The binder covers a patch on one face of eukaryotic translation initiation factor 5A-1 from Anthozoa, a relative of the human protein that helps ribosomes through difficult stretches of sequence. The patch is built mostly from neighbouring β-strands, with a short helix and several loops at its edges. Everything reported here was computed: the structures of the complexes were predicted, and binding was judged from those models, never measured.

Target sequence: MVGLDIFTGRKYEDICPSTHNMNVPNVSRKDFQLVNIEEGFTHLMDDGGDVREDMKVPEGDLGKEIQTKFDNGDEFMCTVLKAVGEEQIIAVKSSAKKD

Starting binder sequence: MSEEAEKIIKEDIEEVKKAVKKYSDLDEFKAFLFRNYMEFMEKIRKFSGKDRAELRKIIAKEYIKALRKVKARERERQKEKEKENHQ

Backbone model:
Amino acid sequence: MVGLDIFTGRKYEDICPSTHNMNVPNVSRKDFQLVNIEEGFTHLMDDGGDVREDMKVPEGDLGKEIQTKFDNGDEFMCTVLKAVGEEQIIAVKSSAKKD
Amino acid sequence: MSEEAEKIIKEDIEEVKKAVKKYSDLDEFKAFLFRNYMEFMEKIRKFSGKDRAELRKIIAKEYIKALRKVKARERERQKEKEKENHQ
Repeated sequence: MVGLDIFTGRKYEDICPSTHNMNVPNVSRKDFQLVNIEEGFTHLMDDGGDVREDMKVPEGDLGKEIQTKFDNGDEFMCTVLKAVGEEQIIAVKSSAKKD
Repeated sequence: MSEEAEKIIKEDIEEVKKAVKKYSDLDEFKAFLFRNYMEFMEKIRKFSGKDRAELRKIIAKEYIKALRKVKARERERQKEKEKENHQ
């Protein structure tokens, strides 16, 4: 990954870290229980019991699936991908395996 | 929503409120909250999906409110420790 030499987002050393075409060395995934959706924001609980409120429901088909599953009372998790200082919900996983 | 569902939610809210006072440590309260949520989801699994969704919204708001209270209490406790160290 090579940056550019000006401020217009072409040079990674001079720009915000939102440029995704860099190497992907700082990518992580974490699953959260979806406990609520309010005003377009998901409320996600980690396995330690802390709840985050800062992740928006994704646009498109994934977001529609999340809203529909939540409204149906389904138990599921959201996978959050963290990359280059950004986080986003990328998937849902069933959490109904109990016993 | 049935009377049984209303009883379950009322009792769970009371347990959460008791836990705010019972657990002085933030991490212990968080661990309680996780267990209590999973147990709550088990209790409501017998209801319709619509009722489960409604019950989840109610309890989630209470959980977040309680978590905020415990976090605020922990922050205040840390401020008091700093004052004691300087006095």

On the target, the strands supply nonpolar side chains such as Val35, Met45 and Val51, and the short helix adds Phe70. Around them lie many acids, including Glu38, Asp46, Asp47, Asp50, Glu53 and Glu75. The binder, a minibinder of 87 residues, met this surface with two helices. From helix 2, Lys30 paired with target Asp50, Arg45 paired with target Glu75, and Phe34 and Tyr37 lay over target Met45. From helix 3, Ala60, Ile64 and Leu67 covered nonpolar parts of the strands, while Arg68 and Lys71 formed salt bridges with target Glu53 and Asp50.

Each variant below was compared with the parent sequence, which is the strongest predicted binder up to that point.

**Variant 1: R56Q**

The edit R56Q fell in helix 3 of the binder. There was reason to expect that it made binding to the target stronger, so it was carried forward into the parent sequence. Arg56 had rested against target Phe70 and hydrogen-bonded through its side chain to the backbone of target Leu34 and Asp74. Gln56 kept the contact with Phe70 and the bond to Leu34 but lost the one to Asp74. Fewer contacts would not suggest a gain, so the contacts leave this result unexplained.

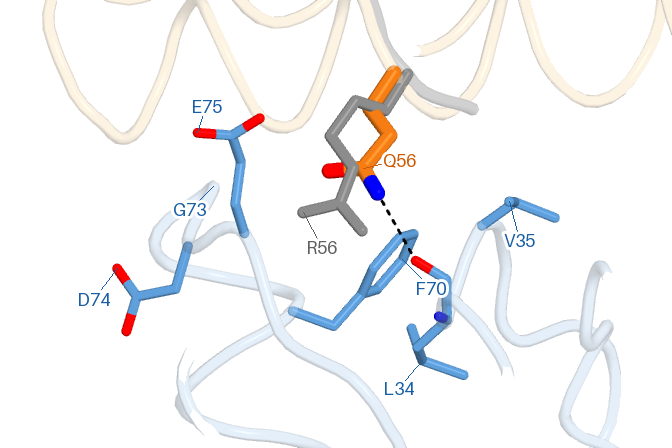
Close-up of R56Q, with the old side chain in gray, the new one in orange and target residues including Leu34, Phe70 and Asp74 in blue. Only one of the repeated predictions is pictured each time, with dashes for its possible hydrogen bonds; the text follows the consensus of the predictions, so the two can differ.

**Variant 2: G49A**

The edit G49A lay at the start of helix 3. All told, the variant was predicted to bind the target no differently, and the parent sequence stayed as it was. Gly49 had only grazed target Asp71, Asn72 and Gly73. Ala49 settled against Asn72, but elsewhere binder Ala60 lost its contact with target Val35. A single added methyl group is a small change, and the modest contact it won was probably offset by the one that was lost.

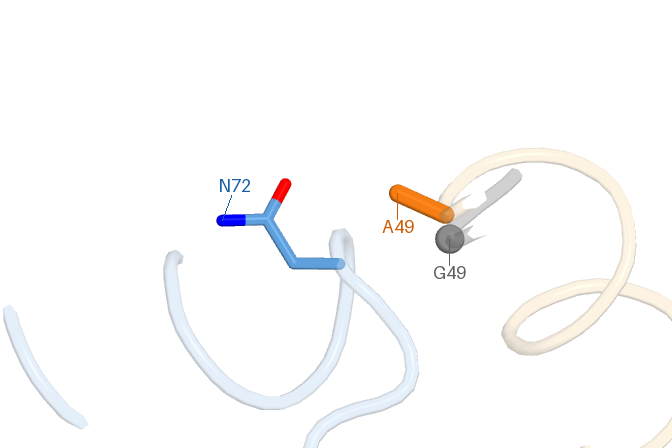
Close-up of G49A beside target residue Asn72.

**Variant 3: L67F**

The edit L67F was made in helix 3. The best reading of it was a probable loss in affinity, and the parent sequence was kept. Both Leu67 and Phe67 touched target Asp50 and Val51, so the change showed up around the position more than at it. Binder Lys71 lost its salt bridge with Asp50, Ile64 lost Val51, and Arg52 lost its contact with Gly73. Tyr37 gained a side-chain hydrogen bond to the backbone of target Leu34, evidently not enough to compensate. The larger phenylalanine ring may have been too bulky for its neighbours to keep their places.

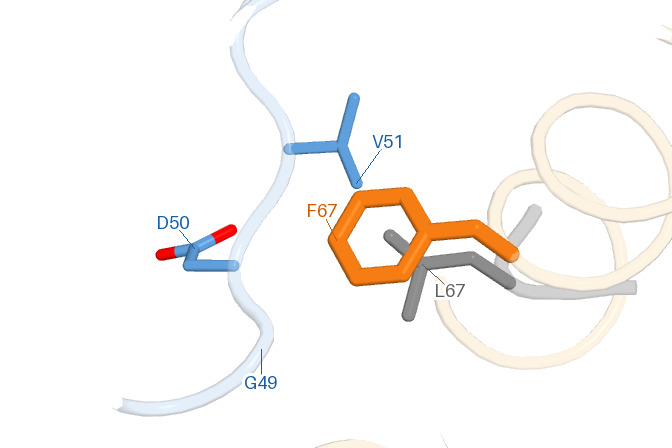
Close-up of L67F with target residues Gly49, Asp50 and Val51.

**Variant 4: K57E**

The edit K57E also sat in helix 3. The substitution was predicted to reduce affinity for the target, and it was not carried forward. Lys57 had lain against the ring of target Phe70. Glu57 lost that contact and came only marginally near target Asn36. The likely reason is length: lysine has a long hydrocarbon chain that can cover an aromatic ring, while glutamate is shorter.

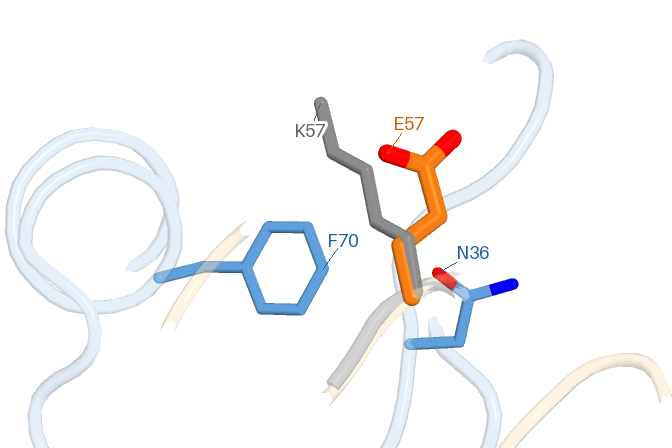
Close-up of K57E with target residues Asn36 and Phe70.

**Variant 5: R68M**

The edit R68M replaced a charged residue of helix 3 with a nonpolar one. There was reason to expect that it made binding neither stronger nor weaker, and the parent sequence was unchanged. Arg68 had formed a salt bridge with target Glu53, whereas Met68 had no lasting contact with the target. Binder Gln56 also lost its hydrogen bond to the backbone of Leu34. That such losses cost so little suggests that this salt bridge contributed little overall, perhaps because both charges must give up water to form it.

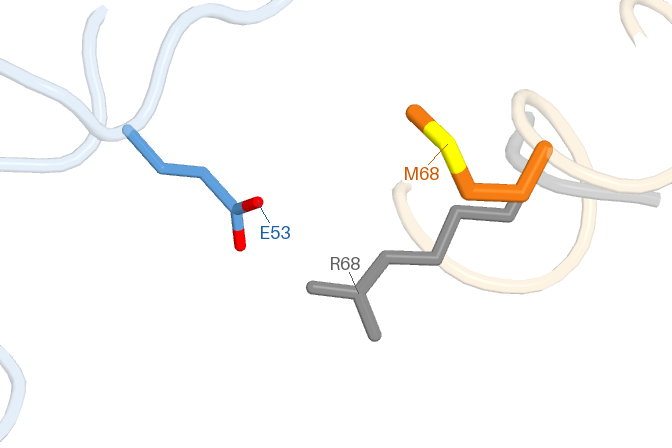
Close-up of R68M with target residue Glu53.

**Variant 6: F34H + A60P**

Two edits came together here, F34H in helix 2 and A60P in helix 3. All told, the variant was predicted to bind the target much more weakly, and neither edit was kept. Phe34 had covered target Met45, Asp46 and Asp47; His34 touched Met45, Asp47 and Gly49. Ala60 had touched target Val35 and Asn36, and Pro60 kept only Val35. Nearby, Ala53 lost Asp71, while Gln56 lost both Phe70 and its hydrogen bond to Leu34, gaining only a contact with Gly73. Proline tends to disrupt helices, which could account for the losses within helix 3, but the two edits cannot be separated.

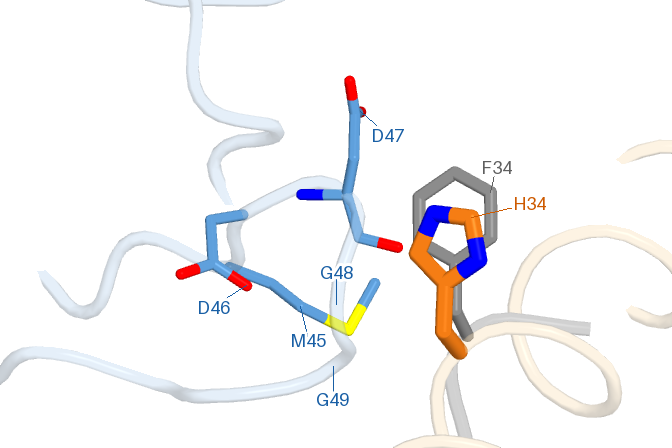
Close-up of F34H with target residues Met45, Asp46, Asp47, Gly48 and Gly49.

**Variant 7: L67I**

The edit L67I returned to position 67 with a side chain of the same size but a different shape. The best reading was a probable loss in affinity, and the parent sequence was retained. Leu67 had touched target Asp50 and Val51, while Ile67 reached only Val51. Binder Lys30, in helix 2, also lost its salt bridge with Asp50. Since size and polarity barely changed, the shape of leucine probably suits this spot better than isoleucine, which branches closer to the backbone.

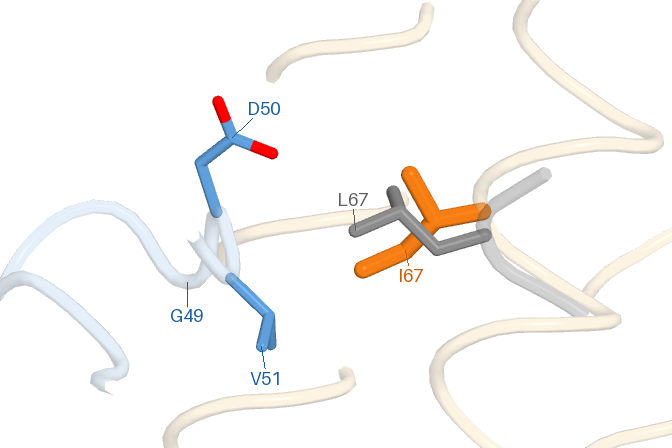
Close-up of L67I with target residues Gly49, Asp50 and Val51.

**Variant 8: I64M**

The edit I64M exchanged one nonpolar side chain of helix 3 for another. The substitution was predicted to be neutral with respect to affinity for the target, and it was not adopted. Ile64 had touched target His43 and Val51. Met64 kept Val51 and exchanged His43 for Glu53, while binder Tyr63 gained a contact with target Met45. The two side chains are similar in size and polarity, which fits the even result.

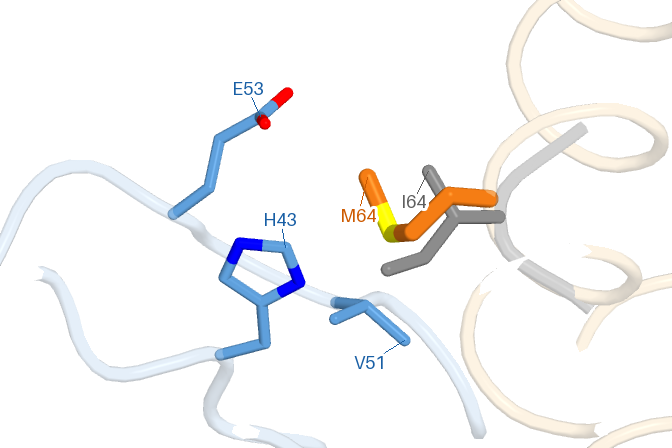
Close-up of I64M with target residues His43, Val51 and Glu53.

**Variant 9: F34E**

The edit F34E put an acid at position 34 of helix 2. There was reason to expect that it made binding to the target weaker, and Phe34 stayed in the parent sequence. Phe34 had covered target Met45, Asp46 and Asp47, but Glu34 touched only Gly49. A negative side chain beside a cluster of aspartates would be expected to meet repulsion, and it also gave up the nonpolar contact with Met45.

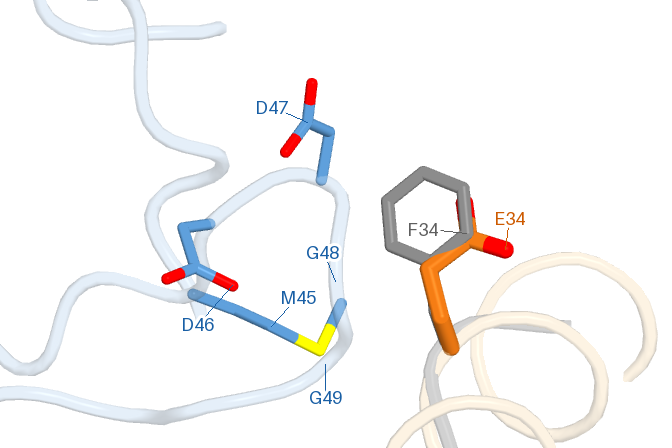
Close-up of F34E with target residues Met45, Asp46, Asp47, Gly48 and Gly49.

**Variant 10: M38I**

The edit M38I was made in helix 2. All told, the variant was predicted to bind the target no differently, and the parent sequence stood. Met38 had only a marginal contact with target Gln33, and Ile38 had much the same. Binder Tyr63 gained a contact with target Met45, with no visible benefit. A nonpolar swap at the fringe of the interface had little to gain or lose.

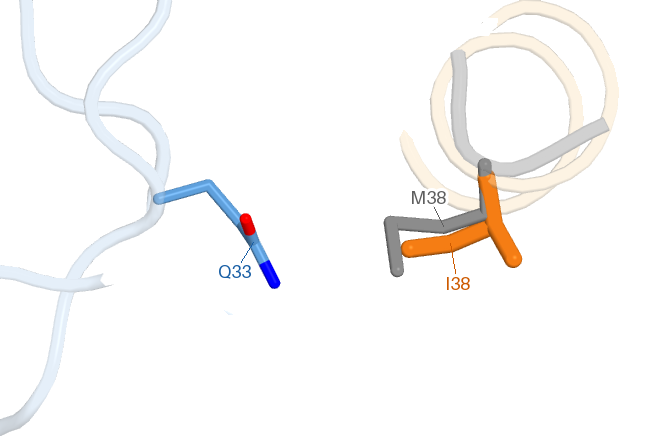
Close-up of M38I with target residue Gln33.

**Variant 11: K30E + L67I**

This variant joined K30E, in helix 2, to L67I, in helix 3. The best reading was a probable loss in affinity, and neither edit was carried forward. Lys30 had touched target Gly49 and Asp50 and formed a salt bridge with Asp50. Glu30 stayed in the same place, but with its negative charge close to that of Asp50. Ile67 again reached Val51 but not Asp50, and binder Ile64 lost Val51. A new backbone-to-backbone hydrogen bond joined binder Ala31 to target Gly48. Like charges repel, which argues against Glu30, yet L67I alone was already predicted to weaken binding, so the share due to K30E is unknown.

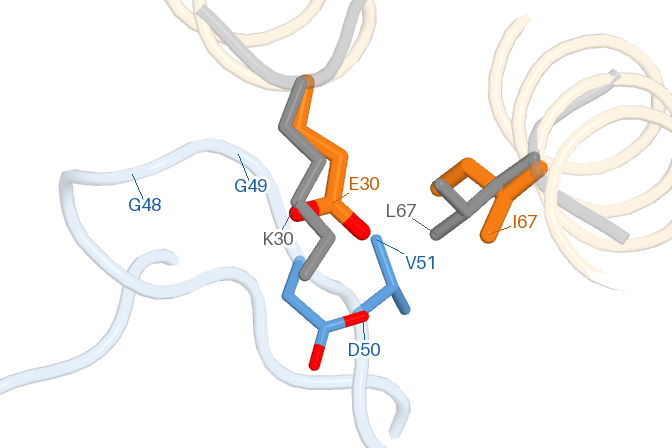
Close-up of K30E and L67I with target residues Gly48, Gly49, Asp50 and Val51.

**Variant 12: Y37F**

The edit Y37F removed one hydroxyl group from helix 2. The substitution was predicted to enhance affinity for the target, and it joined R56Q in the parent sequence. Tyr37 had touched target Gln33, Val35 and Met45. Phe37 kept Val35 and Met45, and binder Gln56 gained a side-chain hydrogen bond to the backbone of Val35. The tyrosine hydroxyl had made no hydrogen bond to the target in the parent model, so a purely nonpolar ring probably suits Val35 and Met45 better.

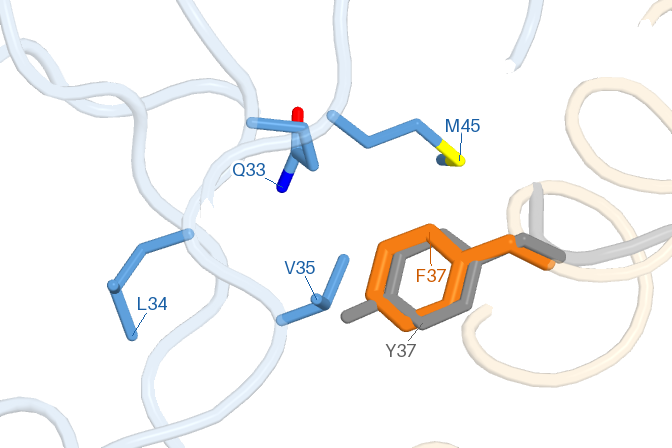
Close-up of Y37F with target residues Gln33, Leu34, Val35 and Met45.

**Variant 13: F34K + K71R**

Two edits were made together, F34K in helix 2 and K71R in helix 3. There was reason to expect that the pair made binding to the target stronger, and both were carried forward. Phe34 had covered target Met45, Asp46 and Asp47, whereas Lys34 kept only Met45. Arg71 preserved the salt bridge of Lys71 with Asp50 and added a side-chain hydrogen bond to the backbone of Val51. Binder Lys61 gained a salt bridge with target Glu38, while Met38 lost Gln33 and Ile64 lost His43. Positive charge plausibly suits this acidic surface, but the gain cannot be divided between the two edits.

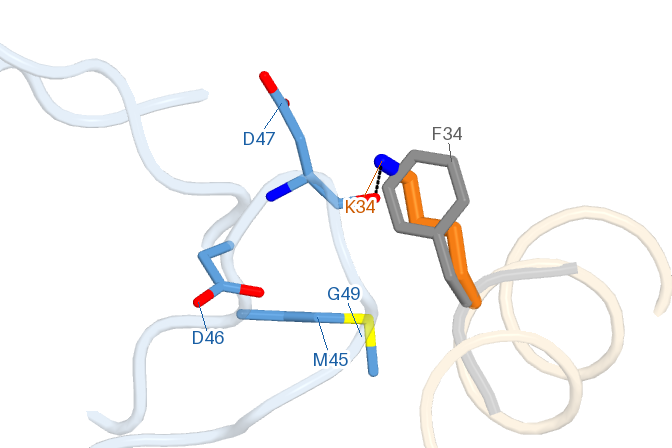
Close-up of F34K with target residues Met45, Asp46, Asp47 and Gly49.

**Variant 14: L33I**

The edit L33I fell in helix 2, next to the new Lys34. All told, the variant was predicted to bind the target no differently, and it was not adopted. Leu33 had only skimmed target Met45 and Gly49. Ile33 made a fuller contact with Met45, but Lys34 lost its own contact with that same residue. One contact seems simply to have replaced the other.

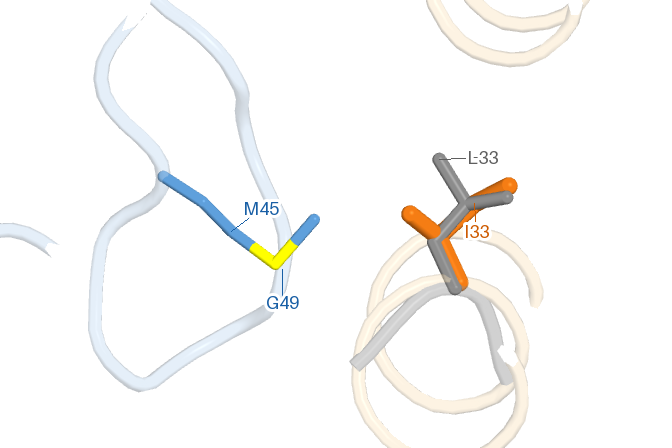
Close-up of L33I with target residues Met45 and Gly49.

**Variant 15: K30R**

The edit K30R kept the positive charge at position 30 of helix 2. The best reading was probably no real difference, and Lys30 remained. Both Lys30 and Arg30 touched target Gly49 and Asp50 and formed a salt bridge with Asp50. With charge and contacts alike preserved, an even result is unsurprising.

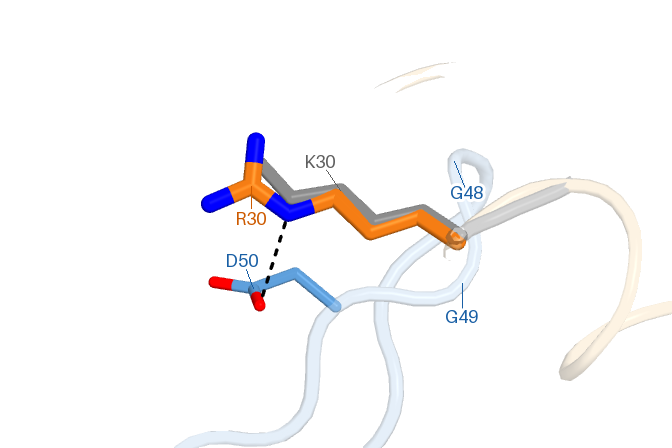
Close-up of K30R with target residues Gly48, Gly49 and Asp50.

**Variant 16: L67D**

The edit L67D placed an acid at position 67 of helix 3. The substitution was predicted to reduce affinity for the target greatly, and it was rejected. Leu67 had rested against target Val51, which Asp67 scarcely reached. The backbone hydrogen bond between binder Ala31 and target Gly48 disappeared, as did the salt bridge between binder Lys61 and target Glu38. A charged side chain is a poor partner for nonpolar Val51, and this one also sat near the acid Asp50.

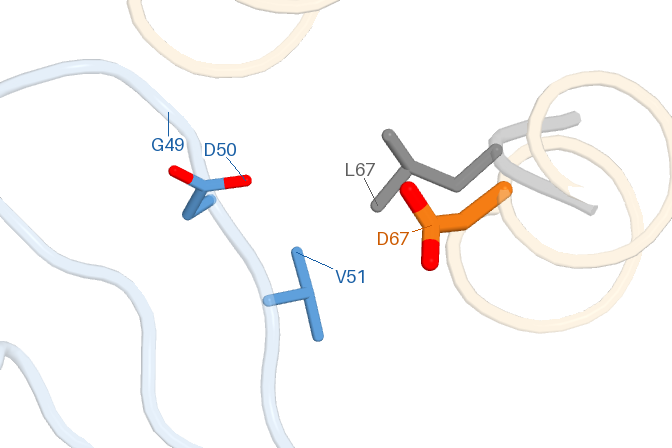
Close-up of L67D with target residues Gly49, Asp50 and Val51.

**What this target wants from a binder**

The strongest predicted binder was the parent sequence carrying R56Q, Y37F, F34K and K71R. It was expected to bind far more strongly than the starting design.

Final binder sequence: MSEEAEKIIKEDIEEVKKAVKKYSDLDEFKAFLKRNFMEFMEKIRKFSGKDRAELQKIIAKEYIKALRKVRARERERQKEKEKENHQ

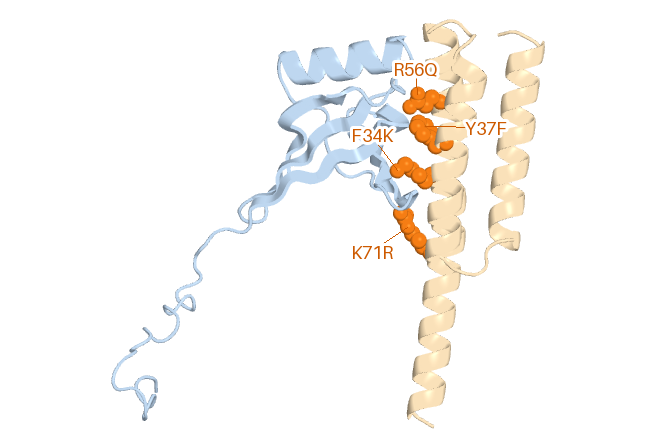
The whole final complex, with the target in pale blue, the binder in pale orange and the side chains that differ from the start as orange spheres.

The predictions favor a nonpolar centre ringed by positive charge. At position 67, they favor leucine against target Val51: phenylalanine and isoleucine were both expected to weaken binding, and aspartate much more so. At position 37, they favor phenylalanine over tyrosine against Val35 and Met45. At position 57, they favor lysine, long enough to cover Phe70, over glutamate. At position 56, glutamine was preferred to arginine, for reasons the contacts do not reveal.

Near the target's acids, the predictions favor positive side chains. Lysine and arginine served equally well at position 30, beside Asp50; glutamate looks unwise there, though it was tried only alongside L67I. Lysine at 34 and arginine at 71 are also favored, but only as a pair. Glutamate at 34 is best avoided, and so, more tentatively, are histidine at 34 and proline at 60, which were tried only together.

Other positions appear more forgiving. The single conservative swaps tried at 33, 38, 49 and 64 made little predicted difference, and neither did losing the salt bridge at 68. The predictions therefore favor spending design effort first on the nonpolar centre and on the charges facing the acids, and keeping negative side chains away from both.